The target is a cytidyltransferase-like domain-containing protein.

Target sequence: MGEVVRDHKRLASMIENLQSRGKRVVFCNGCFDVIHVGHIRCLKGAKAIGDVLVVGINSDSSVRGLKGPKYPLMPEEERMEIVAALRDVDYVTCFSEPSADSIILKLKPDVHAKGTDYTRENVPERETVLSYGGEIAIVGDPKNHSSTHLKKEFLKKGHALEGEL

Starting binder: SEFMKRVLKEAESMNDEELLSFMFIEIQYLIIEAYHKGKITLREYIPYFVRANRAVENGDIDTILEIMRELLRKLQ

Folding the sequences together gives this model.
């Protein structure tokens, strides 16, 4: 289970210490309100290319600015704890700015990782990452399931459950 | 339940990958609703979420449906 670190100065010091010991630090950001399989794949891919994965979560006010007043569905404290429970996540922090540029500049991770919805050229934080010599990575597997009967099984057993309820 | 009727209807038009993604999202809406209505605590939320994530990764339909059953009964 990962550690929630709200204090950005403390987290920056922790990252600097890890880097001085040769650890490669990867950073991902997002709202992480309702988490979909693409988020999971991105975090797994990001952890795989480094030693330590840090996730920056948009604060409640930042989410409201991005998505409107009905969001987020879960408060930032809960969202941070939920993300920290994911297997691949080592540290979780929170930022209030509309973009991750400020937190990235404070933390200076070795890699800023984005999902396959982006290209290396269109990552919003590209110039910030490059300014301190960091790298950008596009991560996330397209899929990894193997069952060939999921739909049939779901419909059959789901109808039985519907009848119970 | 109206939840199960809707989910079963929507699933008819999906392939397996779409279905897994859809089920993960729908379970999370149930978890969130149960939490907001005070039927579960955050201490209970996280195990449901982790269990759902693992079940979807493994294509474990039995576990997915058991989670839905448990949450729907709490929401009754």
């Amino acid at each position: 289970m990962g550690e929630v670190v709200r204090d950005h100065k403390r987290l920056a010091s922790m990252i600097e210490n890890l880097q001085s010991r040769g650890k490669r630090v990867v950073f991902c950001n997002g709202c992480f309100d309702v988490i979909h399989v693409g988020h999971i794949r991105c975090l797994k891919g990001a952890k795989a290319i480094g030693d330590v994965l840090v996730v920056g979560i948009n604060s409640d006010s930042s989410v409201r600015g991005l998505k409107g007043p009905k969001y987020p569905l879960m408060p930032e404290e809960e969202r941070m704890e939920i993300v920290a429970a994911l297997r691949d996540v080592d540290y979780v922090t929170c930022f209030s700015e509309p973009s991750a540029d400020s937190i990235i500049l404070k933390l200076k991770p070795d890699v800023h990782a984005k999902g396959t919805d982006y290209t290396r050229e269109n990552v919003p934080e590209r110039e910030t990452v490059l300014s301190y010599g960091g790298e950008i990575a596009i991560v996330g597997d397209p899929k990894n399931h193997s069952s060939t009967h999921l739909k049939k099984e779901f419909l059959k057993k789901g109808h039985a459950l519907e009848g119970e309820l | 339940s109206e939840f199960m009727k809707r989910v079963l209807k929507e699933a008819e038009s999906m392939n397996d990958e779409e279905l897994l993604s859809f089920m993960f999202i729908e379970i999370q809406y149930l978890i969130i609703e149960a939490y907001h209505k005070g039927k579960i605590t955050l201490r209970e939320y996280i195990p449901y979420f982790v269990r759902a994530n693992r079940a979807v990764e493994n294509g474990d339909i039995d576990t997915i449906l058991e989670i839905m059953r448990e949450l729907l009964r709490k929401l009754q």

Every structure here is computed rather than measured, as is every verdict on whether a swap strengthens, weakens or preserves binding.

Does E57->P, in the binder's third helix, make a better or a worse binder?

Prediction: A worse one. E57 forms a salt bridge with target K44, while proline finds no steady contact. Proline also lacks the backbone NH that a helix uses for hydrogen bonding, so strain may matter more than the missing bridge.

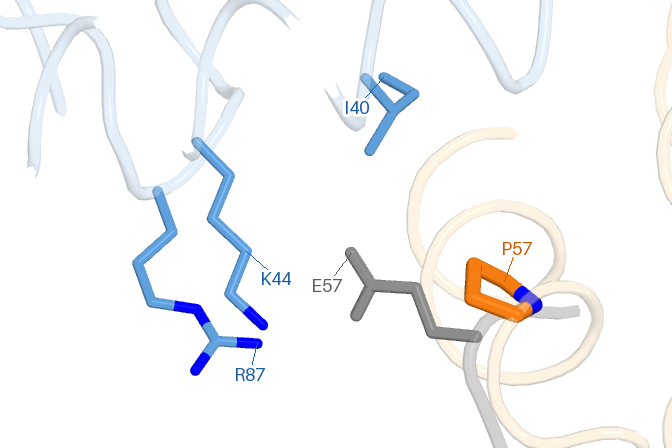
E57->P near target I40, K44 and R87, with the old side chain gray, the new one orange and target residues blue. The close-ups each come from a single predicted structure, whose polar contacts are dashed; the text goes by what most predictions agree on, which may be fewer bonds.

Does E17->K, early in the second helix, give the target a stronger partner than the starting design?

Prediction: No, a far weaker one. The glutamate pairs with target R41. Lysine instead rests against target H145, and binder Y35 stops packing on target E78. Bringing a positive charge near the arginine is the likely problem.

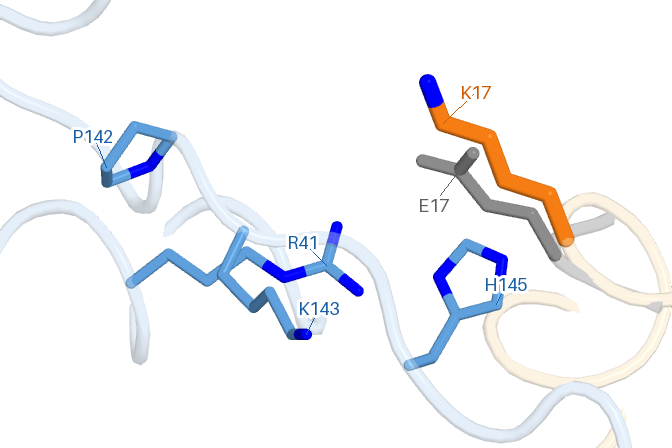
E17->K with target R41, P142, K143 and H145.

Is the M14->L variant, altered in the loop after the first helix, a stronger binder?

Prediction: No, it binds about as well. Both residues make a backbone hydrogen bond to target K151, which asks little of the side chain. M14 stays.

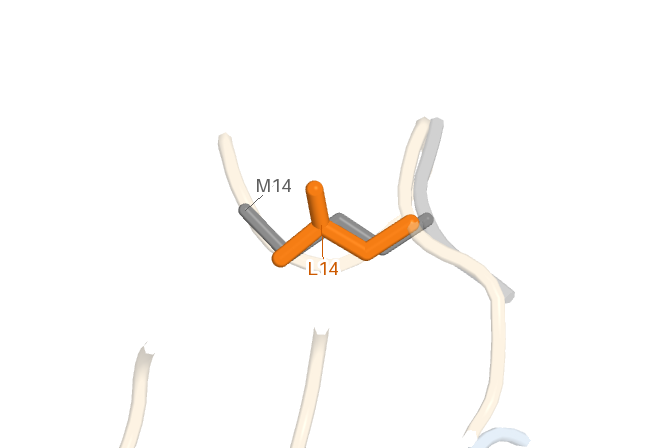
M14->L, with no target residue close enough to be drawn.

With M4->R, R54->N and L72->Q, in the first, third and fourth helices, would the binder hold on more firmly?

Prediction: No, far less firmly. M4 lies against target G158, L161 and E162, whereas arginine only grazes that helix. Q72 gives up the leucine's contact with target L165, and binder R69 loses its salt bridge to target E164. N54 removes a like-charge pairing with target R87, but any benefit is outweighed. The lost hydrophobic packing is a plausible cause, though no swap is tested alone.

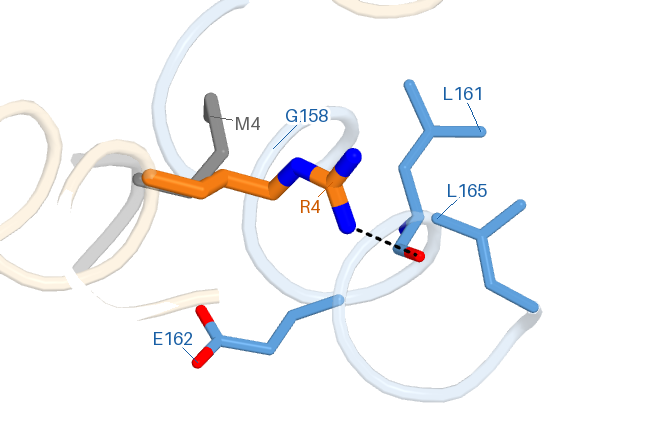
M4->R with target G158, L161, E162 and L165.

Do A11->L, L20->A and R73->I, in the first, second and fourth helices, make the binder better or worse?

Prediction: Far worse. The complex cannot be modelled reliably, so only the old contacts offer clues: A11 sits against target F154, L20 against target H145 and L150, and R73 pairs with target E164. Crowding, a cavity or the lost charge could each contribute.

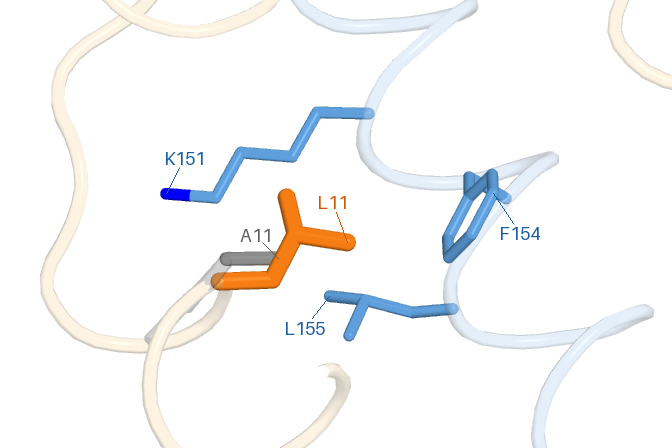
A11->L with target K151, F154 and L155.

Does E57->Q, back in the third helix, give the target a stronger partner?

Prediction: Yes, a stronger one. Glutamine trades the salt bridge with target K44 for packing on target I40. The bridge is evidently dispensable, which suggests that proline's trouble lies in its backbone or its short reach. This design becomes the current lead.

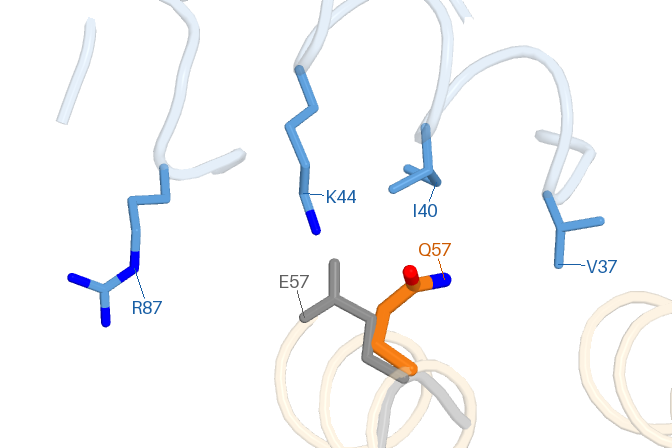
E57->Q with target V37, I40, K44 and R87.

Is the N53->D variant, a turn earlier on that helix, a stronger binder than the current lead?

Prediction: No, it is weaker. Both side chains touch target I40, while binder L20 loses contact with target H145. The shapes are almost identical, so the likely cost is placing a charge against a hydrophobic residue.

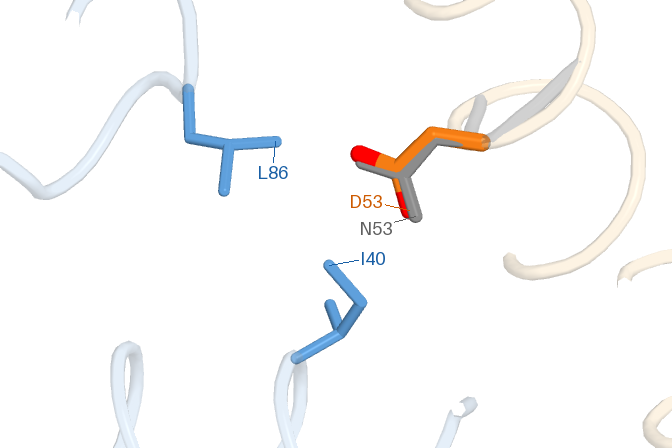
N53->D with target I40 and L86.

With S1->K at the N-terminus, S21->D in the second helix and D62->L in the fourth, would the binder hold on more firmly?

Prediction: No, far less firmly. No dependable binding arrangement emerges. In the current lead, S1 touches target L165, S21 hydrogen-bonds to target H36, and D62 pairs with target K157 while lying near the like-charged E153. Leucine cannot keep that salt bridge, but the round does not show which swap does the damage.

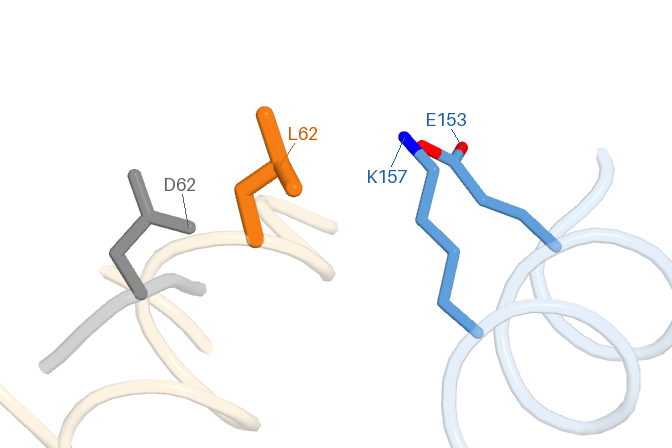
D62->L with target E153 and K157.

Does F24->V, in the middle of the second helix, make a better or a worse binder?

Prediction: A far worse one. The phenylalanine ring covers target I35, H36, V37 and I40, and with valine the model cannot place the binder confidently. Valine is also hydrophobic, but is probably too short to fill this site and is less suited to a helix.

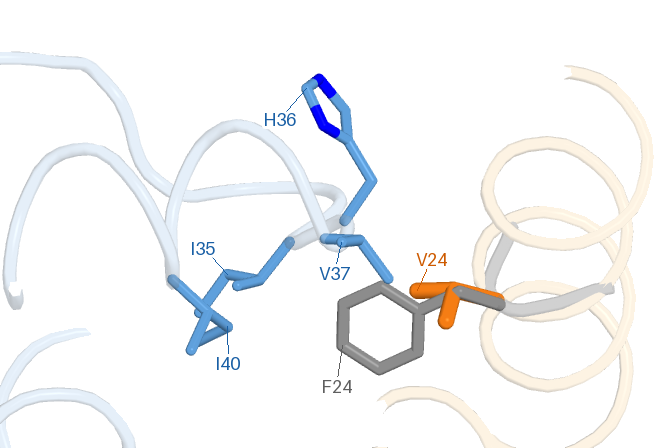
F24->V with target I35, H36, V37 and I40.

Does S21->N, on the same helix, give the target a stronger partner?

Prediction: Yes, a stronger one. Serine hydrogen-bonds to target H36. Asparagine instead bonds to the backbone of target V37 and packs against that residue, so its longer reach seems to provide both polar and shape complementarity. N21 joins Q57 in the current lead.

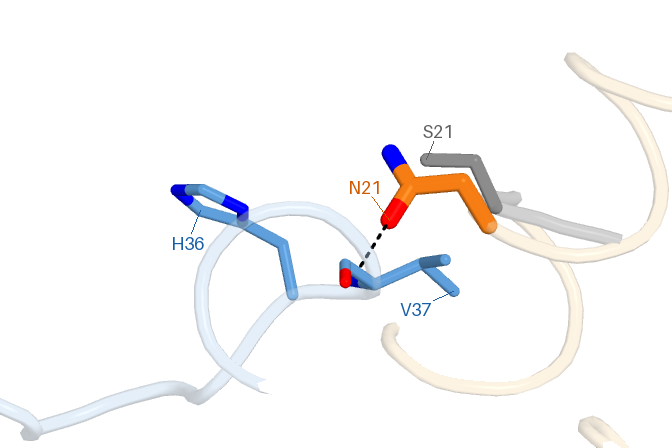
S21->N with target H36 and V37.

Is the variant with E17->D and I31->L in the second helix and R69->K in the fourth a stronger binder?

Prediction: Yes, stronger. D17 loses the salt bridge to target R41 and merely brushes target N144. Position 31 has no steady target contact either way, and K69 keeps the arginine's packing on target L161 and bridge to E164.

The new contacts appear elsewhere: binder L42 reaches target E81 and I82, and binder I46 also reaches I82. The helices may settle differently, but the swapped residues' own contacts do not explain the gain. All three swaps enter the current lead.

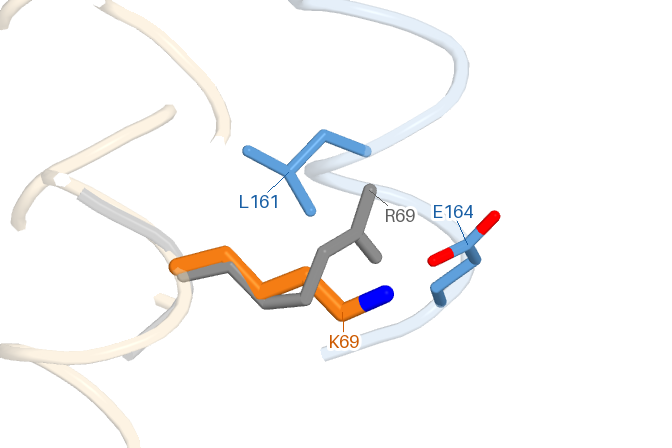
R69->K with target L161 and E164.

With Q76->L at the C-terminus, would the binder hold on more firmly?

Prediction: No, about as firmly as before. Glutamine only skims target L165, and leucine makes no lasting contact. A hydrophobic side chain seems to add little on this tail, so Q76 stays.

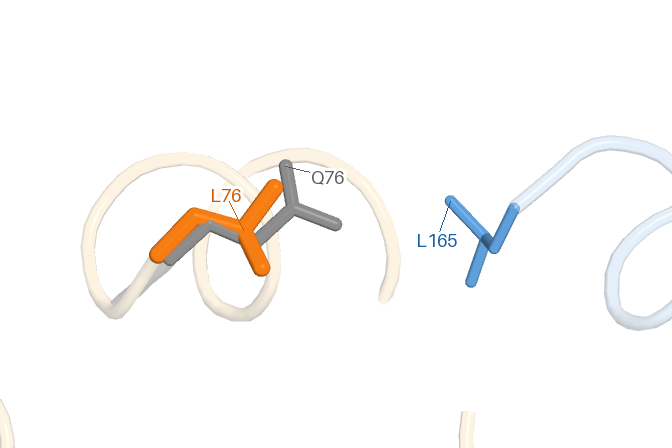
Q76->L with target L165.

Does the reversal K69->R, in the fourth helix, make the binder better or worse?

Prediction: Neither; it stays comparable. Both long, positive side chains lie on target L161 and pair with E164, although binder S1 drops its backbone hydrogen bond to target E162. The earlier triple swap therefore probably owes its gain to D17, L31 or both. K69 stays.

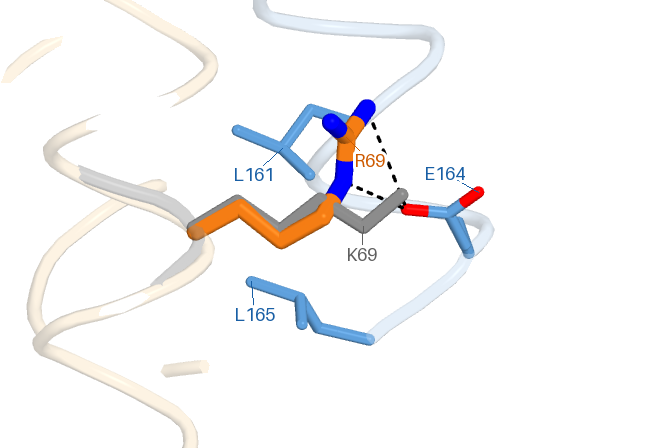
K69->R with target L161, E164 and L165.

Do K5->H and L8->F in the first helix, with F24->Y in the second, give the target a stronger partner?

Prediction: No, a weaker one. H5 retains little of the lysine's contact with target E162. F8 meets the same target residues as leucine, including F154 and L155, and Y24 keeps the old ring's contacts while adding target V37.

Some packing is gained elsewhere, but binder S1, M4 and E12 lose contacts with target E162, G158 and L155, respectively. The bulkier F8 may shift the first helix, though its effect cannot be separated from the others.

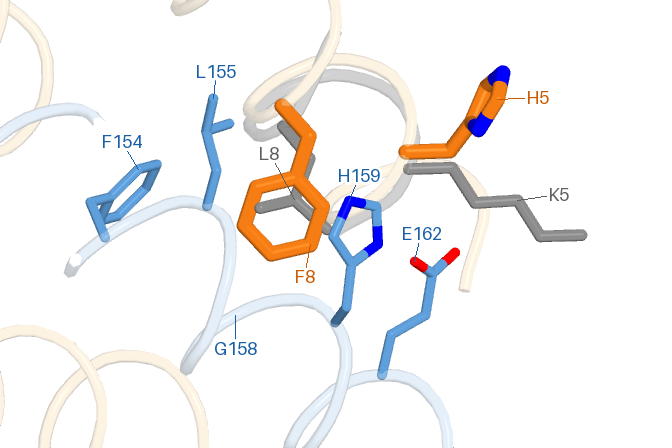
L8->F and K5->H with target F154, L155, G158, H159 and E162.

Is the L20->Q variant, changed in the second helix, a stronger binder?

Prediction: No, it binds about as well. Leucine packs on target L150, while glutamine lightly touches V37, S146 and L150. Binder M23 now packs on L150 and binder F24 on V37, which may compensate. L20 stays.

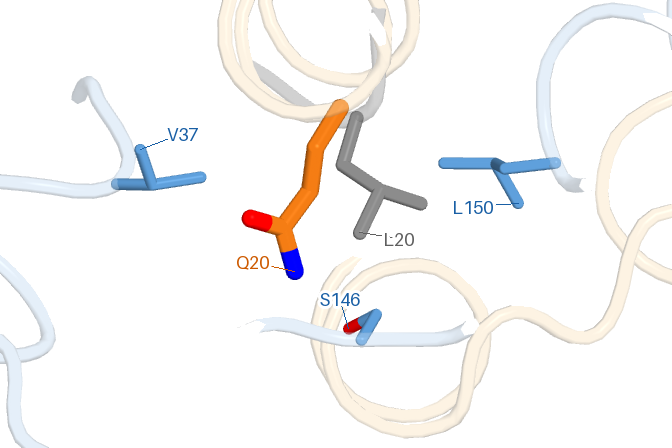
L20->Q with target V37, S146 and L150.

With L19->P, one position earlier, would the binder hold on more firmly?

Prediction: No, about as firmly as before. Leucine contacts target L150, K151 and F154, and proline contacts S147 and K151. Nearby contacts reshuffle: binder L8 leaves target F154, for instance, while binder E12 and D16 gain hydrogen bonds to target H159 and T148. Proline may be tolerated because it sits near the start of the helix. L19 stays.

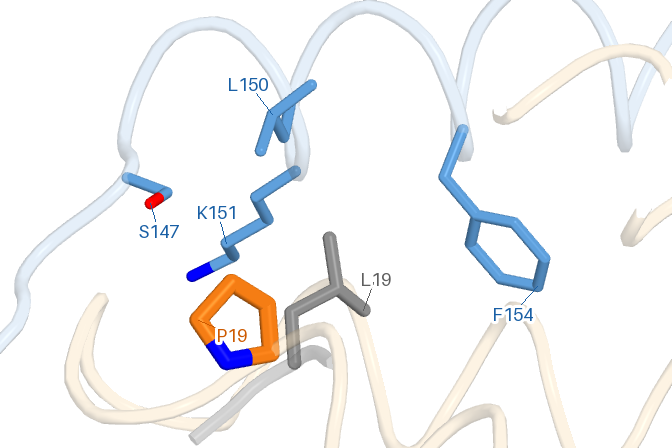
L19->P with target S147, L150, K151 and F154.

Do L19->H in the second helix, with L42->I and Y45->W in the third, make the binder better or worse?

Prediction: Worse. H19 keeps only target K151 among the leucine's partners, I42 keeps target E78 and I82 but loses E81, and W45 covers target M74 and I82 as tyrosine does. Binder D16 gains contacts with target T148 and a salt bridge to K151, but it and binder L20 both leave target L150.

Thinner packing around L150 may contribute. However, proline at 19 also gives up L150 and F154 without a predicted penalty, so H19 cannot simply be blamed.

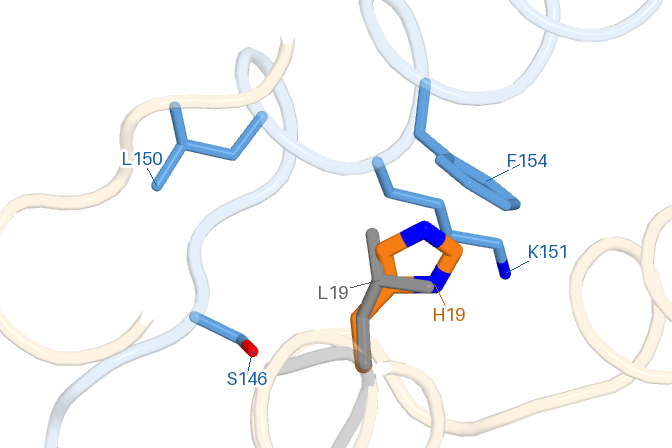
L19->H with target S146, L150, K151 and F154.

Does D16->W, at the start of the second helix, give the target a stronger partner?

Prediction: No, an equivalent one. Aspartate hydrogen-bonds to target S147 and the K151 backbone, and packs on S147 and L150. Tryptophan lies across all three without those bonds. Binder D17 gains a bond to the target H145 backbone, while binder A11, E12 and L19 each lose a packing contact. The changes appear to cancel, and D16 stays.

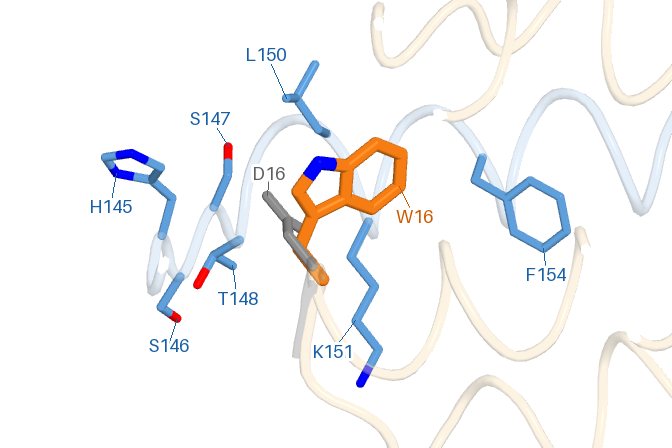
D16->W with target S147, L150, K151 and their neighbours.

The best design overall carries E17->D, S21->N, I31->L, E57->Q and R69->K. Its interface is modelled with confidence, and it is predicted to bind far better than the start.

Final binder: SEFMKRVLKEAESMNDDELLNFMFIEIQYLLIEAYHKGKITLREYIPYFVRANRAVQNGDIDTILEIMKELLRKLQ

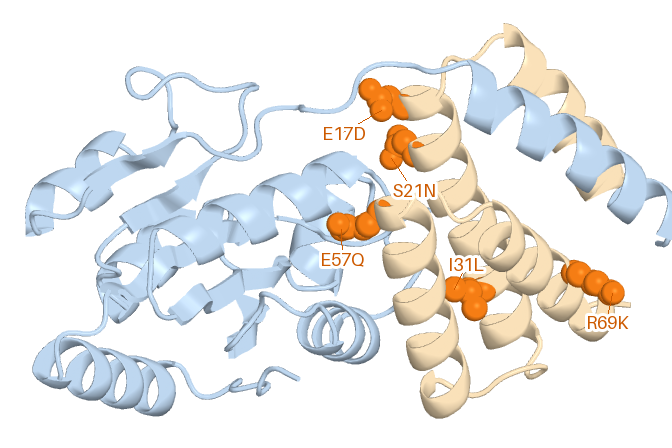
The final complex, with the target pale blue, the binder pale orange and side chains that differ from the start shown as orange spheres.

What does this target want from a binder? The predictions favor hydrophobic coverage of its helix around L150, F154 and L161, supplied by binder M4, L8, A11, M23, I61 and L65. At target I35, H36 and I40 they favor a large ring like binder F24. Binder I32, L42, Y45, I46 and F49 extend the modelled packing across target M74 and I82, though none is tested alone.

Beside the ring, the predictions favor neutral amides: N21 to reach the target V37 backbone, N53 against target I40, and Q57, although its I40 contact does not persist in the final model. Either lysine or arginine serves at binder 69, opposite target E164. Binder positions 14, 16, 19, 20 and 76 each tolerate the single swap tried.

The predictions argue against shrinking binder F24 to valine, and against a positive charge at 17, a negative charge at 53 or proline at 57. Less certainly, they disfavor polar replacements for M4 and L72. They do not require every salt bridge to be kept, since the best design gives up those to target R41 and K44.